# Fitting a nanobody to a sporulation protein, side chain by side chain

A phenylalanine sits in a loop of our target, offering a binder both an aromatic ring to lean against and a stretch of backbone to pair with. Around it lie leucines, a lysine and, on another loop, a pair of aspartates. The target is a Stage 0 sporulation protein A homolog from Eubacteriales, possibly a single domain of it, and the binder is a nanobody.

Target sequence: MRNMSYGVKKKKILIIEDDPVLNQGICLTLGRAEYEIEKAFCLEEARSRYKKESFDLVLLDFNLPDGSGYDFLKEIRQESKESILILTTNDLEIDMIKALGLRVDDYVTKPFSLMVLRARVEALLRCSSMDRRQEID

Starting nanobody: QVQLVESGGGLVQAGGSLRLSCAASGSLGSINTRGWYRQAPGKQRELVATINSDGILRYADSVKGRFTISRDNAKNTVYLQMNSLKPEDTAVYYCRHLLLRDDIVSEYWGQGTQVTVSS

Modelled complex:
């Protein structure tokens, strides 16, 4: 299967956030030549995009207009290896995820700095690359 | 720091109207989204209506044509005019403000105001 960039594979990021201002702000902050960013503004759109492509990182806001990000997290964690960063408003959501045993790689709570979010995304994508190197190529 | 104060909820008969207000203390900055969510017992919180700093409006399908969101920036207040109310509109209504200022993303929620629509 050919991709858009012969010989250079970009890291693919799915951003799931219903607020257009925040979604665009995150995309601009994360914008780099090394990243290919896809956006979803609701749970249904997130499911559609996730079905069509593989992602190296999913950034998931739990507050979505058509359901809980928890349902999406449960759906994808059945089979997936990608990094997941949860964007949340309170520690109760974090406690629920931990109590249910769902694997999540990082959490960011509001309020947060977009630059801090960028640093965390970069760290997750760096760690994912190291994990792949330790596996059979 | 922003504090949100909701008002205007209450008990109303089906077909009636209510107007919710959400007054914000403190500066909202130039980039923001303000609006309303609601939560009925046993259900997940859902979007009702939002207005962003550019004036772009968004409504849940279930309230289109019946509810109108508006703002008065001089008073730092957002309004939700709710007409033709139905029993299924019964919920706690929450004011929400999302701000992007100085690269900081902040989210504020009101304490909620009860709307009860009787048949």
């Amino acid at each position: 299967m050919r991709n858009m960039s012969y010989g250079v594979k970009k890291k693919k990021i799915l951003i799931i956030e219903d607020d257009p201002v925040l979604n665009q702000g995150i995309c601009l902050t994360l914008g780099r030549a090394e990243y290919e960013i896809e956006k979803a503004f609701c749970l249904e759109e997130a499911r559609s995009r996730y079905k069509k492509e593989s992602f190296d990182l999913v950034l998931l806001d739990f507050n979505l207009p058509d359901g809980s990000g928890y349902d999406f997290l449960k759906e994808i964690r059945q089979e997936s290896k990608e990094s997941i960063l949860i964007l949340t408003t309170n520690d109760l959501e974090i406690d629920m995820i931990k109590a249910l045993g769902l694997r999540v790689d990082d959490y960011v709570t509001k309020p947060f700095s977009l630059m801090v979010l960028r640093a965390r995304v970069e760290a997750l994508l760096r760690c994912s690359s190291m994990d792949r190197r330790q596996e059979i190529d | 720091q922003v504090q949100l104060v909701e008002s205007g909820g209450g008990l109303v008969q089906a077909g009636g109207s209510l107007r919710l207000s959400c007054a914000a203390s403190g500066s909202l900055g130039s980039i923001n989204t303000r609006g309303w969510y609601r939560q009925a017992p046993g259900k997940q919180r859902e979007l009702v209506a939002t207005i962003n700093s550019d004036g772009i409006l968004r409504y849940a399908d279930s309230v289109k044509g019946r509810f109108t969101i508006s703002r008065d920036n001089a008073k730092n207040t957002v309004y939700l005019q709710m007409n033709s109310l139905k029993p299924e509109d019964t919920a706690v209504y929450y004011c929400r403000h999302l701000l992007l200022r100085d690269d900081i993303v902040s989210e504020y929620w009101g304490q909620g105001t009860q709307v009860t629509v009787s048949s």

Every structure and every effect on binding described here is calculated rather than measured. Residues are numbered sequentially along each chain, not by an antibody scheme.

In the starting model, the nanobody's CDR3 loop runs along target residues Phe112 to Leu114, pairing backbone with backbone. Thr33 in CDR1 and Arg58 in CDR2 meet the target's Asp19 and Asp18, respectively. Each mutant below alters the nanobody and is compared with the parent sequence, meaning the best design so far.

## 1. p.Leu99Gln and p.Leu100Ile

Together, these neighboring CDR3 changes are predicted to improve binding greatly, and the mutant becomes the parent sequence. Position 99 has no steady contact with the target as either leucine or glutamine. At position 100, leucine rests against the target's Leu114, while isoleucine reaches Val21 as well.

Moving the branch closer to the backbone may help the side chain bridge these hydrophobic residues, although the gain cannot be assigned to either change alone. It comes despite the loss of framework contacts from Gln44 to target Ser68 and from Leu47 to target Pro65.

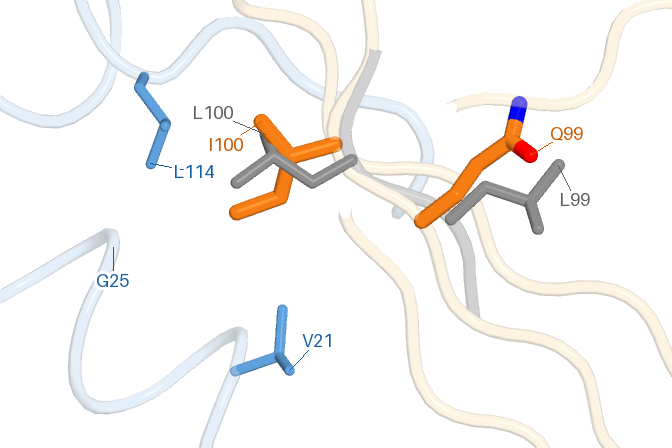
The changes p.Leu99Gln and p.Leu100Ile, with old side chains in gray, new ones in orange, and target Val21, Gly25 and Leu114 in blue. In every panel, a dashed line is a polar contact in that particular model; only those that persist from model to model count as bonds in the text.

## 2. p.Val105Ile

The calculation strongly disfavors this small CDR3 change, so valine stays. Both side chains nestle against target Leu22, Phe112 and Leu114, and the backbone hydrogen bond to Phe112 survives. The contacts do not explain the penalty. One possibility is that valine already fills the space, leaving little room for another carbon.

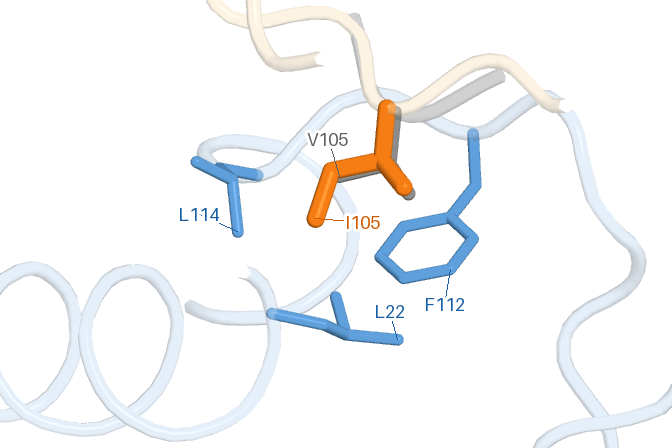
The p.Val105Ile change among target Leu22, Phe112 and Leu114.

## 3. p.Asp103Thr

Predicted binding is essentially unchanged by this CDR3 swap, and the parent sequence is kept. In the parent, Asp103 hydrogen-bonds to target Ser113 and the backbone of Met115, lies against Leu114 and Met115, and pairs its own backbone with that of Leu114. Threonine retains only the backbone pairing and the packing against Met115, which suggests that aspartate's extra bonds bring little net benefit.

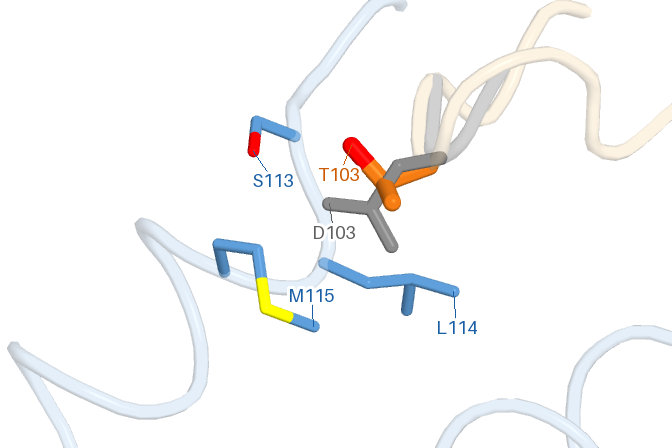
The p.Asp103Thr change beside target Ser113, Leu114 and Met115.

## 4. p.Asn32Lys

Lysine at this CDR1 position is predicted to impair binding and is dropped. Like asparagine, it only grazes target Val21. Elsewhere, the nanobody's Asp103 stops packing against target Leu114. A long, charged side chain might disturb the neighboring loops, but the local contacts give no clear reason.

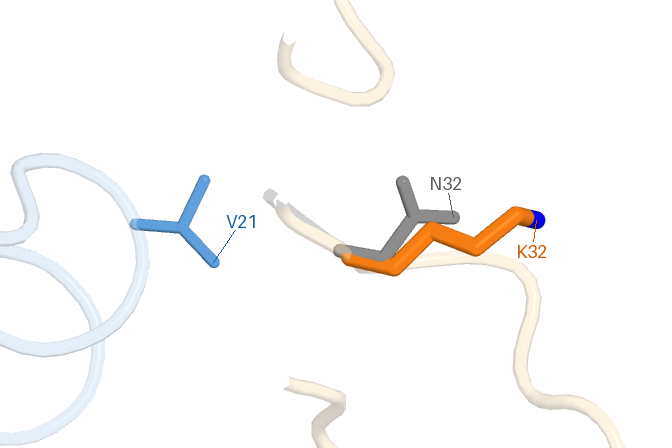
The p.Asn32Lys change near target Val21.

## 5. p.Asp103Phe and p.Val105Tyr

Placing these two aromatic rings in CDR3 is heavily disfavored by the calculation, and neither is kept. Phe103 holds the backbone bond to target Leu114 and touches Met115, much as threonine does. Tyr105 still meets target Leu22 and Phe112, but trades Leu114 for Lys110.

The effects spread: nanobody Thr33 leaves target Asp19 for Val21, and nanobody Asn52 loses its contact with Val21. An oversized residue at 105 could be shifting the whole binder, though this mutant does not separate the two changes.

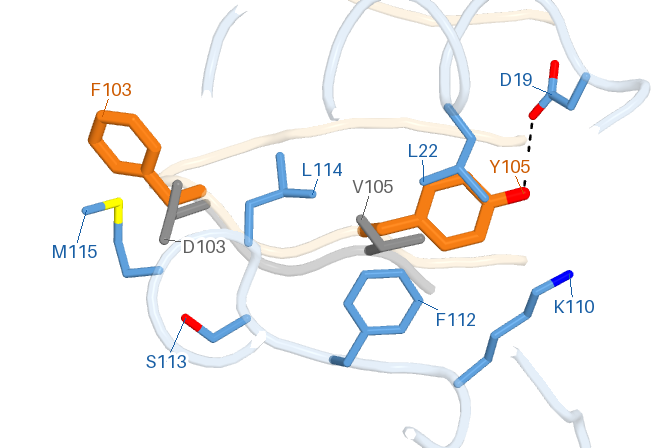
The changes p.Asp103Phe and p.Val105Tyr, with target residues including Leu22, Lys110, Phe112, Leu114 and Met115.

## 6. p.Asn52Thr

This CDR2 change is favored by the calculation and joins Gln99 and Ile100 in the parent sequence. Asparagine contacts target Val21, whereas threonine covers both Pro20 and Val21. These helix residues present a nonpolar surface, which probably suits threonine's methyl group better than asparagine's polar amide.

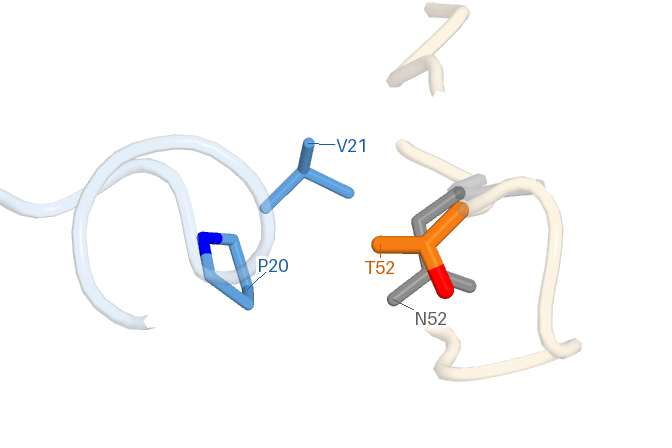
The p.Asn52Thr change next to target Pro20 and Val21.

## 7. p.Thr33Met and p.Arg58Lys

Changing CDR1 and CDR2 in this way is predicted to impair binding severely, so the parent sequence stands. Met33 lies against target Asp19 and Val21 but cannot supply threonine's hydrogen bond to Asp19. Arg58 forms a salt bridge with target Asp18, bonds to its backbone and touches Pro20, while lysine merely brushes Asp18. Nanobody Thr52 also loses Pro20.

Lysine keeps the charge but lacks arginine's reach and broad array of hydrogen-bond donors. Losing the polar grip on the aspartates is a likely cause, with each change's share unknown.

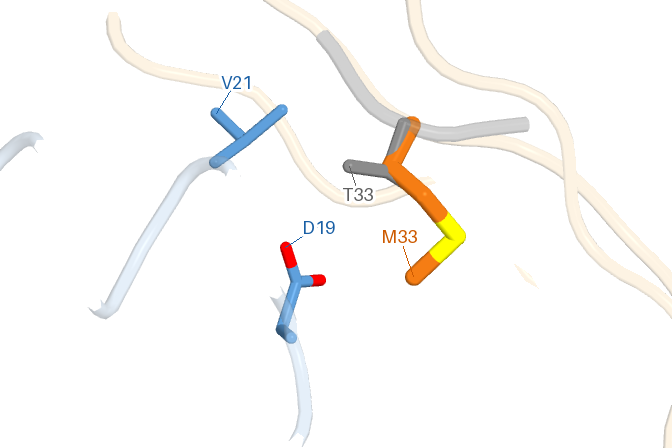
The p.Thr33Met change with target Asp19 and Val21.

## 8. p.Ile100His and p.Ile104Tyr

The calculation disfavors this CDR3 pair by a wide margin, and it is discarded. In the parent sequence, Ile100 touches target Val21 and Leu114, and Ile104 lies along Phe112 and Ser113. The mutant cannot be placed reliably on the target, so its contacts are unknown. Larger, more polar rings may fit poorly where the isoleucines sit.

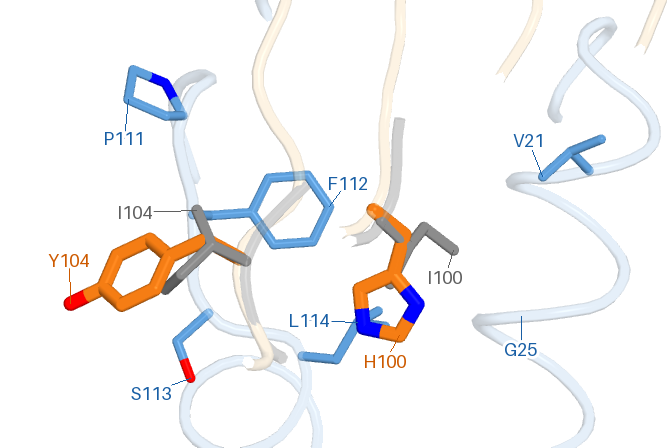
The changes p.Ile100His and p.Ile104Tyr, with target residues including Val21, Phe112, Ser113 and Leu114.

## 9. p.Glu107Asp

Shortening this CDR3 acid is predicted to impair binding, and glutamate remains. Either residue lies against target Lys110 and forms a salt bridge with it. What disappears is a different salt bridge, between nanobody Arg96 and target Asp19. Glutamate's extra length may let the surrounding charges settle into a better arrangement.

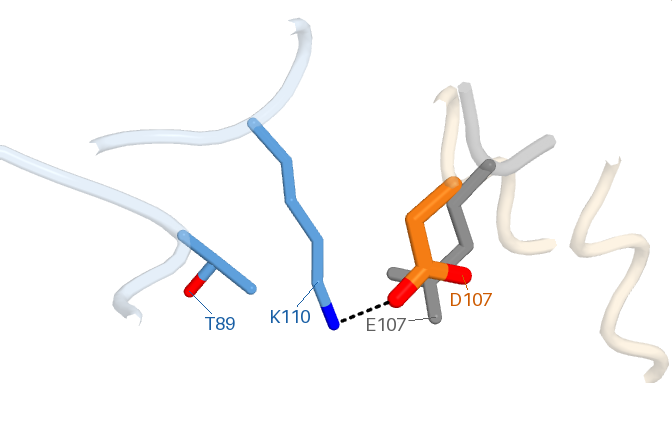
The p.Glu107Asp change near target Thr89 and Lys110.

## 10. p.Arg96Ile

Isoleucine at this CDR3 position is disfavored by the calculation and is not carried forward. Arg96 has mixed surroundings: it pairs with target Asp19 but sits close to the like charge of Lys110. Isoleucine makes no lasting contact with the target, removing attraction and repulsion together. The salt bridge appears to be worth more than the repulsion costs.

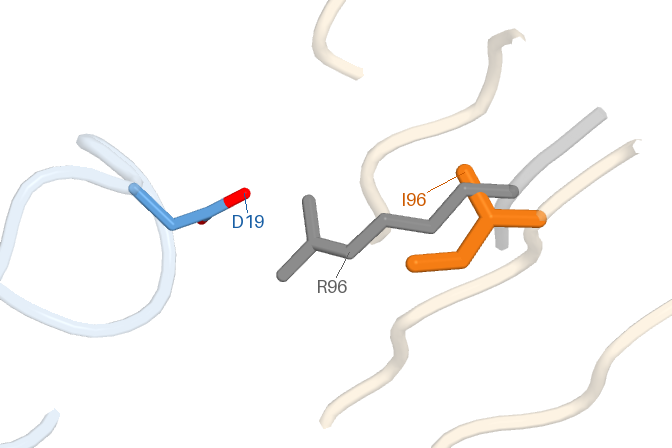
The p.Arg96Ile change with target Asp19.

## 11. p.Arg96Lys and p.Val105Ile

These two conservative CDR3 changes are predicted to impair binding, leaving the parent sequence in place. Lys96 fails to keep the salt bridge to target Asp19. Ile105 has the same partners as valine, while nanobody Asp103 loses its hydrogen bond to target Ser113 and its packing against Leu114.

Positive charge alone seems insufficient to hold Asp19. However, p.Val105Ile is disfavored by itself in an earlier parent, so the penalty cannot be pinned on lysine.

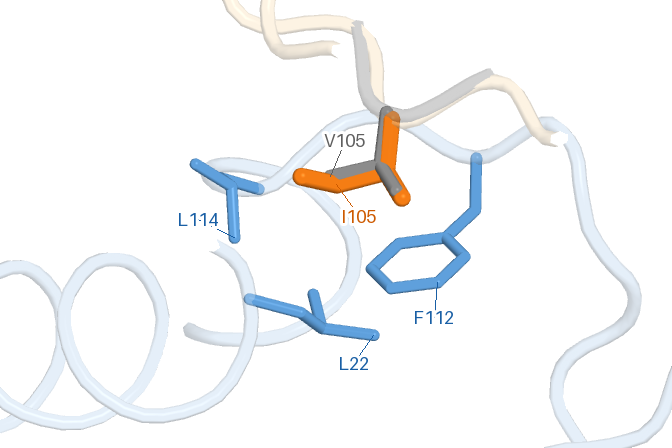
The p.Val105Ile change of this pair, beside target Leu22, Phe112 and Leu114.

## 12. p.Ile100Trp and p.Val105Ile

Enlarging both CDR3 residues is strongly disfavored by the calculation, and neither change survives. Trp100 keeps target Leu114 but exchanges Val21 for Gly25, while nanobody Ile31 and Leu98 pick up contact with Val21. Ile105 again preserves valine's contacts. Because p.Val105Ile alone carries a large penalty, this mutant says little about tryptophan itself.

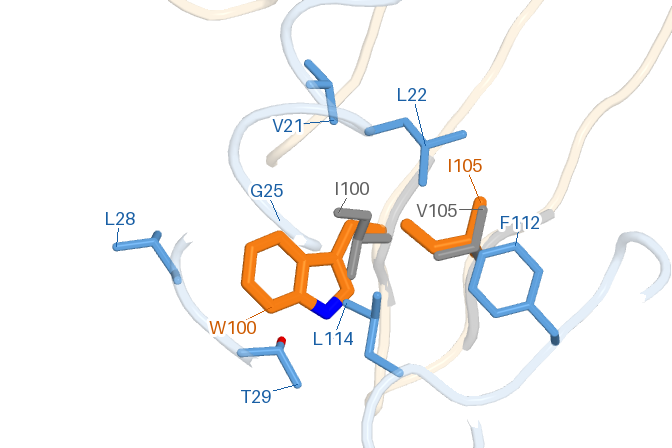
The changes p.Ile100Trp and p.Val105Ile, with target residues including Val21, Leu22, Gly25, Phe112 and Leu114.

## 13. p.Asp103Trp

The calculation is largely indifferent to tryptophan here, so the parent sequence keeps aspartate. The ring rests against target Leu114 and Met115, and the backbone bond to Leu114 persists, but the hydrogen bonds to Ser113 and Met115 vanish. Such tolerance suggests that this CDR3 position has room to spare and works mainly through its backbone.

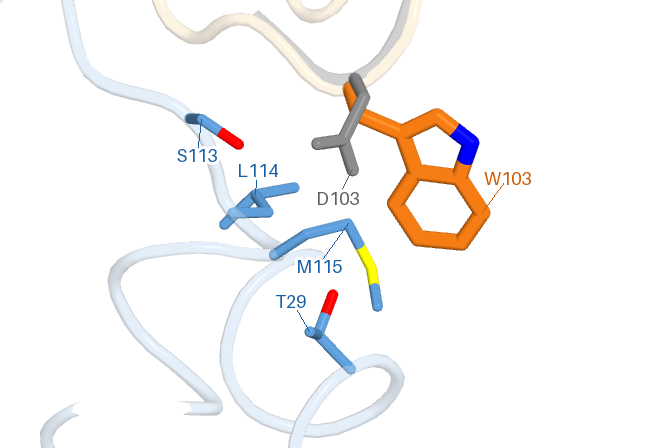
The p.Asp103Trp change with target Thr29, Ser113, Leu114 and Met115.

## 14. p.Thr52Ser and p.Ile100Met

This combination of CDR2 and CDR3 changes is predicted to impair binding and is set aside. Without threonine's methyl group, Ser52 loses target Pro20 and only skims Val21. Met100 touches target Val21 and Gly25 but no longer Leu114. A new contact between nanobody Leu98 and target Lys110 does not make up the difference. Both changes remove a branch near the backbone, a shape that may suit this surface, though either could be responsible.

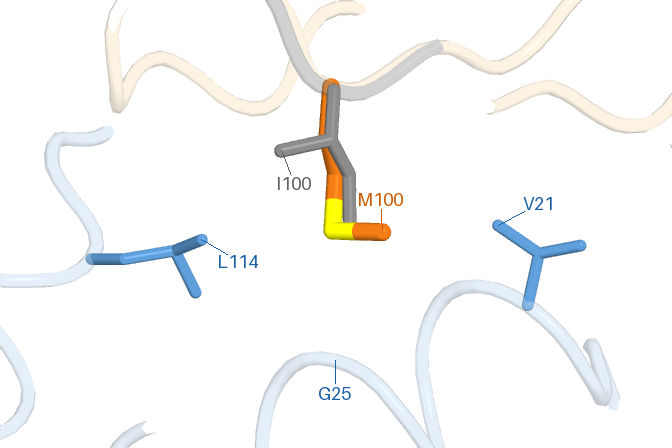
The p.Ile100Met change near target Val21, Gly25 and Leu114.

## 15. p.Asp103Ser

Serine leaves predicted binding about where it is, and the parent sequence carries on. Of aspartate's contacts, only the backbone hydrogen bond with target Leu114 remains. That bond is common to aspartate, threonine, tryptophan and serine, strengthening the inference that the side chain matters little here.

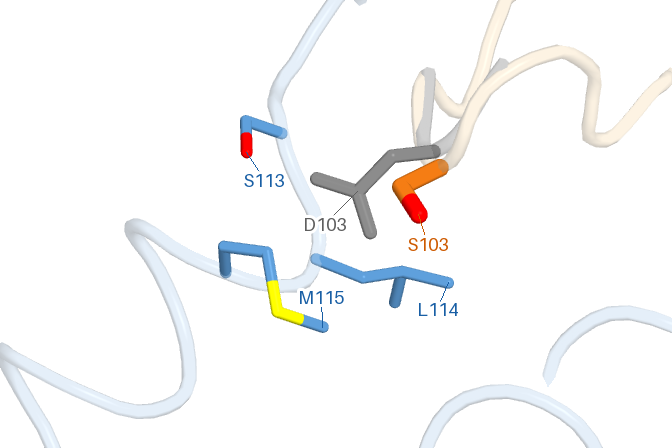
The p.Asp103Ser change alongside target Ser113, Leu114 and Met115.

## 16. p.Thr33Phe

An aromatic ring at this CDR1 position is predicted to impair binding sharply, so threonine stays. Phe33 presses against target Asp19 and Pro20 but has no hydroxyl to bond with Asp19. Nanobody Arg58 also loses its salt bridge to target Asp18. The ring probably covers an acidic group without giving it a partner, while unsettling the interaction next door.

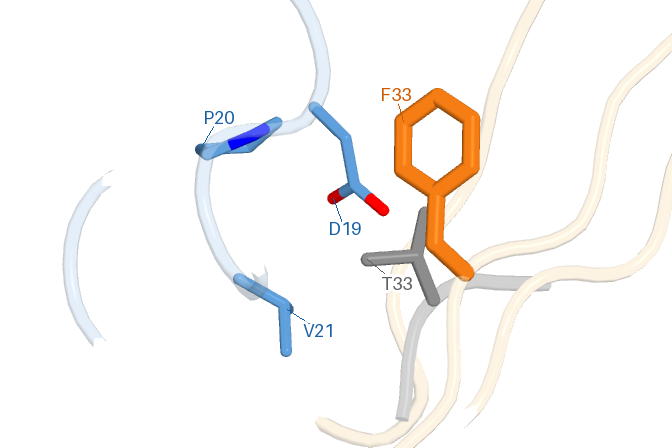
The p.Thr33Phe change with target Asp19, Pro20 and Val21.

## The resulting design

The best design overall is mutant 6, which carries p.Asn52Thr, p.Leu99Gln and p.Leu100Ile. The calculation favors it greatly over the starting nanobody, and its interface is predicted with confidence.

Final nanobody: QVQLVESGGGLVQAGGSLRLSCAASGSLGSINTRGWYRQAPGKQRELVATITSDGILRYADSVKGRFTISRDNAKNTVYLQMNSLKPEDTAVYYCRHLQIRDDIVSEYWGQGTQVTVSS

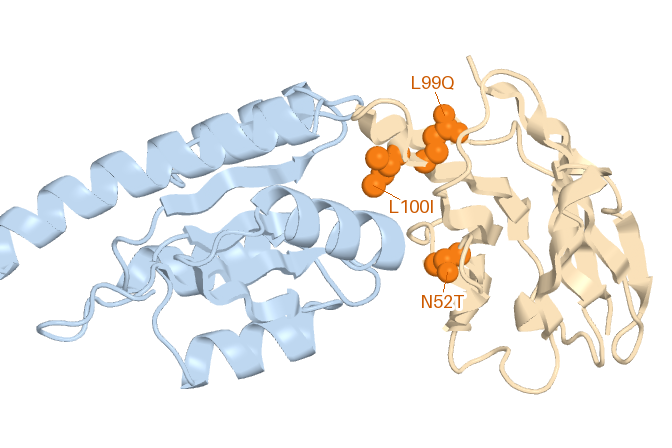
The whole final complex, with the target in pale blue, the nanobody in pale orange and the side chains that differ from the start as orange spheres.

## What this target wants from a binder

Over the target's hydrophobic surface, the predictions favor compact, branched side chains: Thr52 against Pro20 and Val21, Ile100 between Val21 and Leu114, and Val105 among Leu22, Phe112 and Leu114. The evidence for Ile100 comes only from paired changes. Nanobody Leu98 and Ile104 add packing, though neither is tested alone.

At the charged residues, the predictions favor partners with suitable reach and hydrogen bonding. The nanobody's Thr33 hydroxyl and Arg96 serve target Asp19, its Arg58 serves Asp18, and its Glu107 serves Lys110. The backbone at nanobody positions 103 and 105 pairs with target Leu114 and Phe112, and position 103 accepts side chains from serine to tryptophan.

The calculations argue against extra bulk at nanobody position 105, large nonpolar residues at 33, lysine at 32, a shorter acid at 107 and giving up either interface arginine. Even a swap that preserves charge or adds a single carbon can be predicted to impair binding here.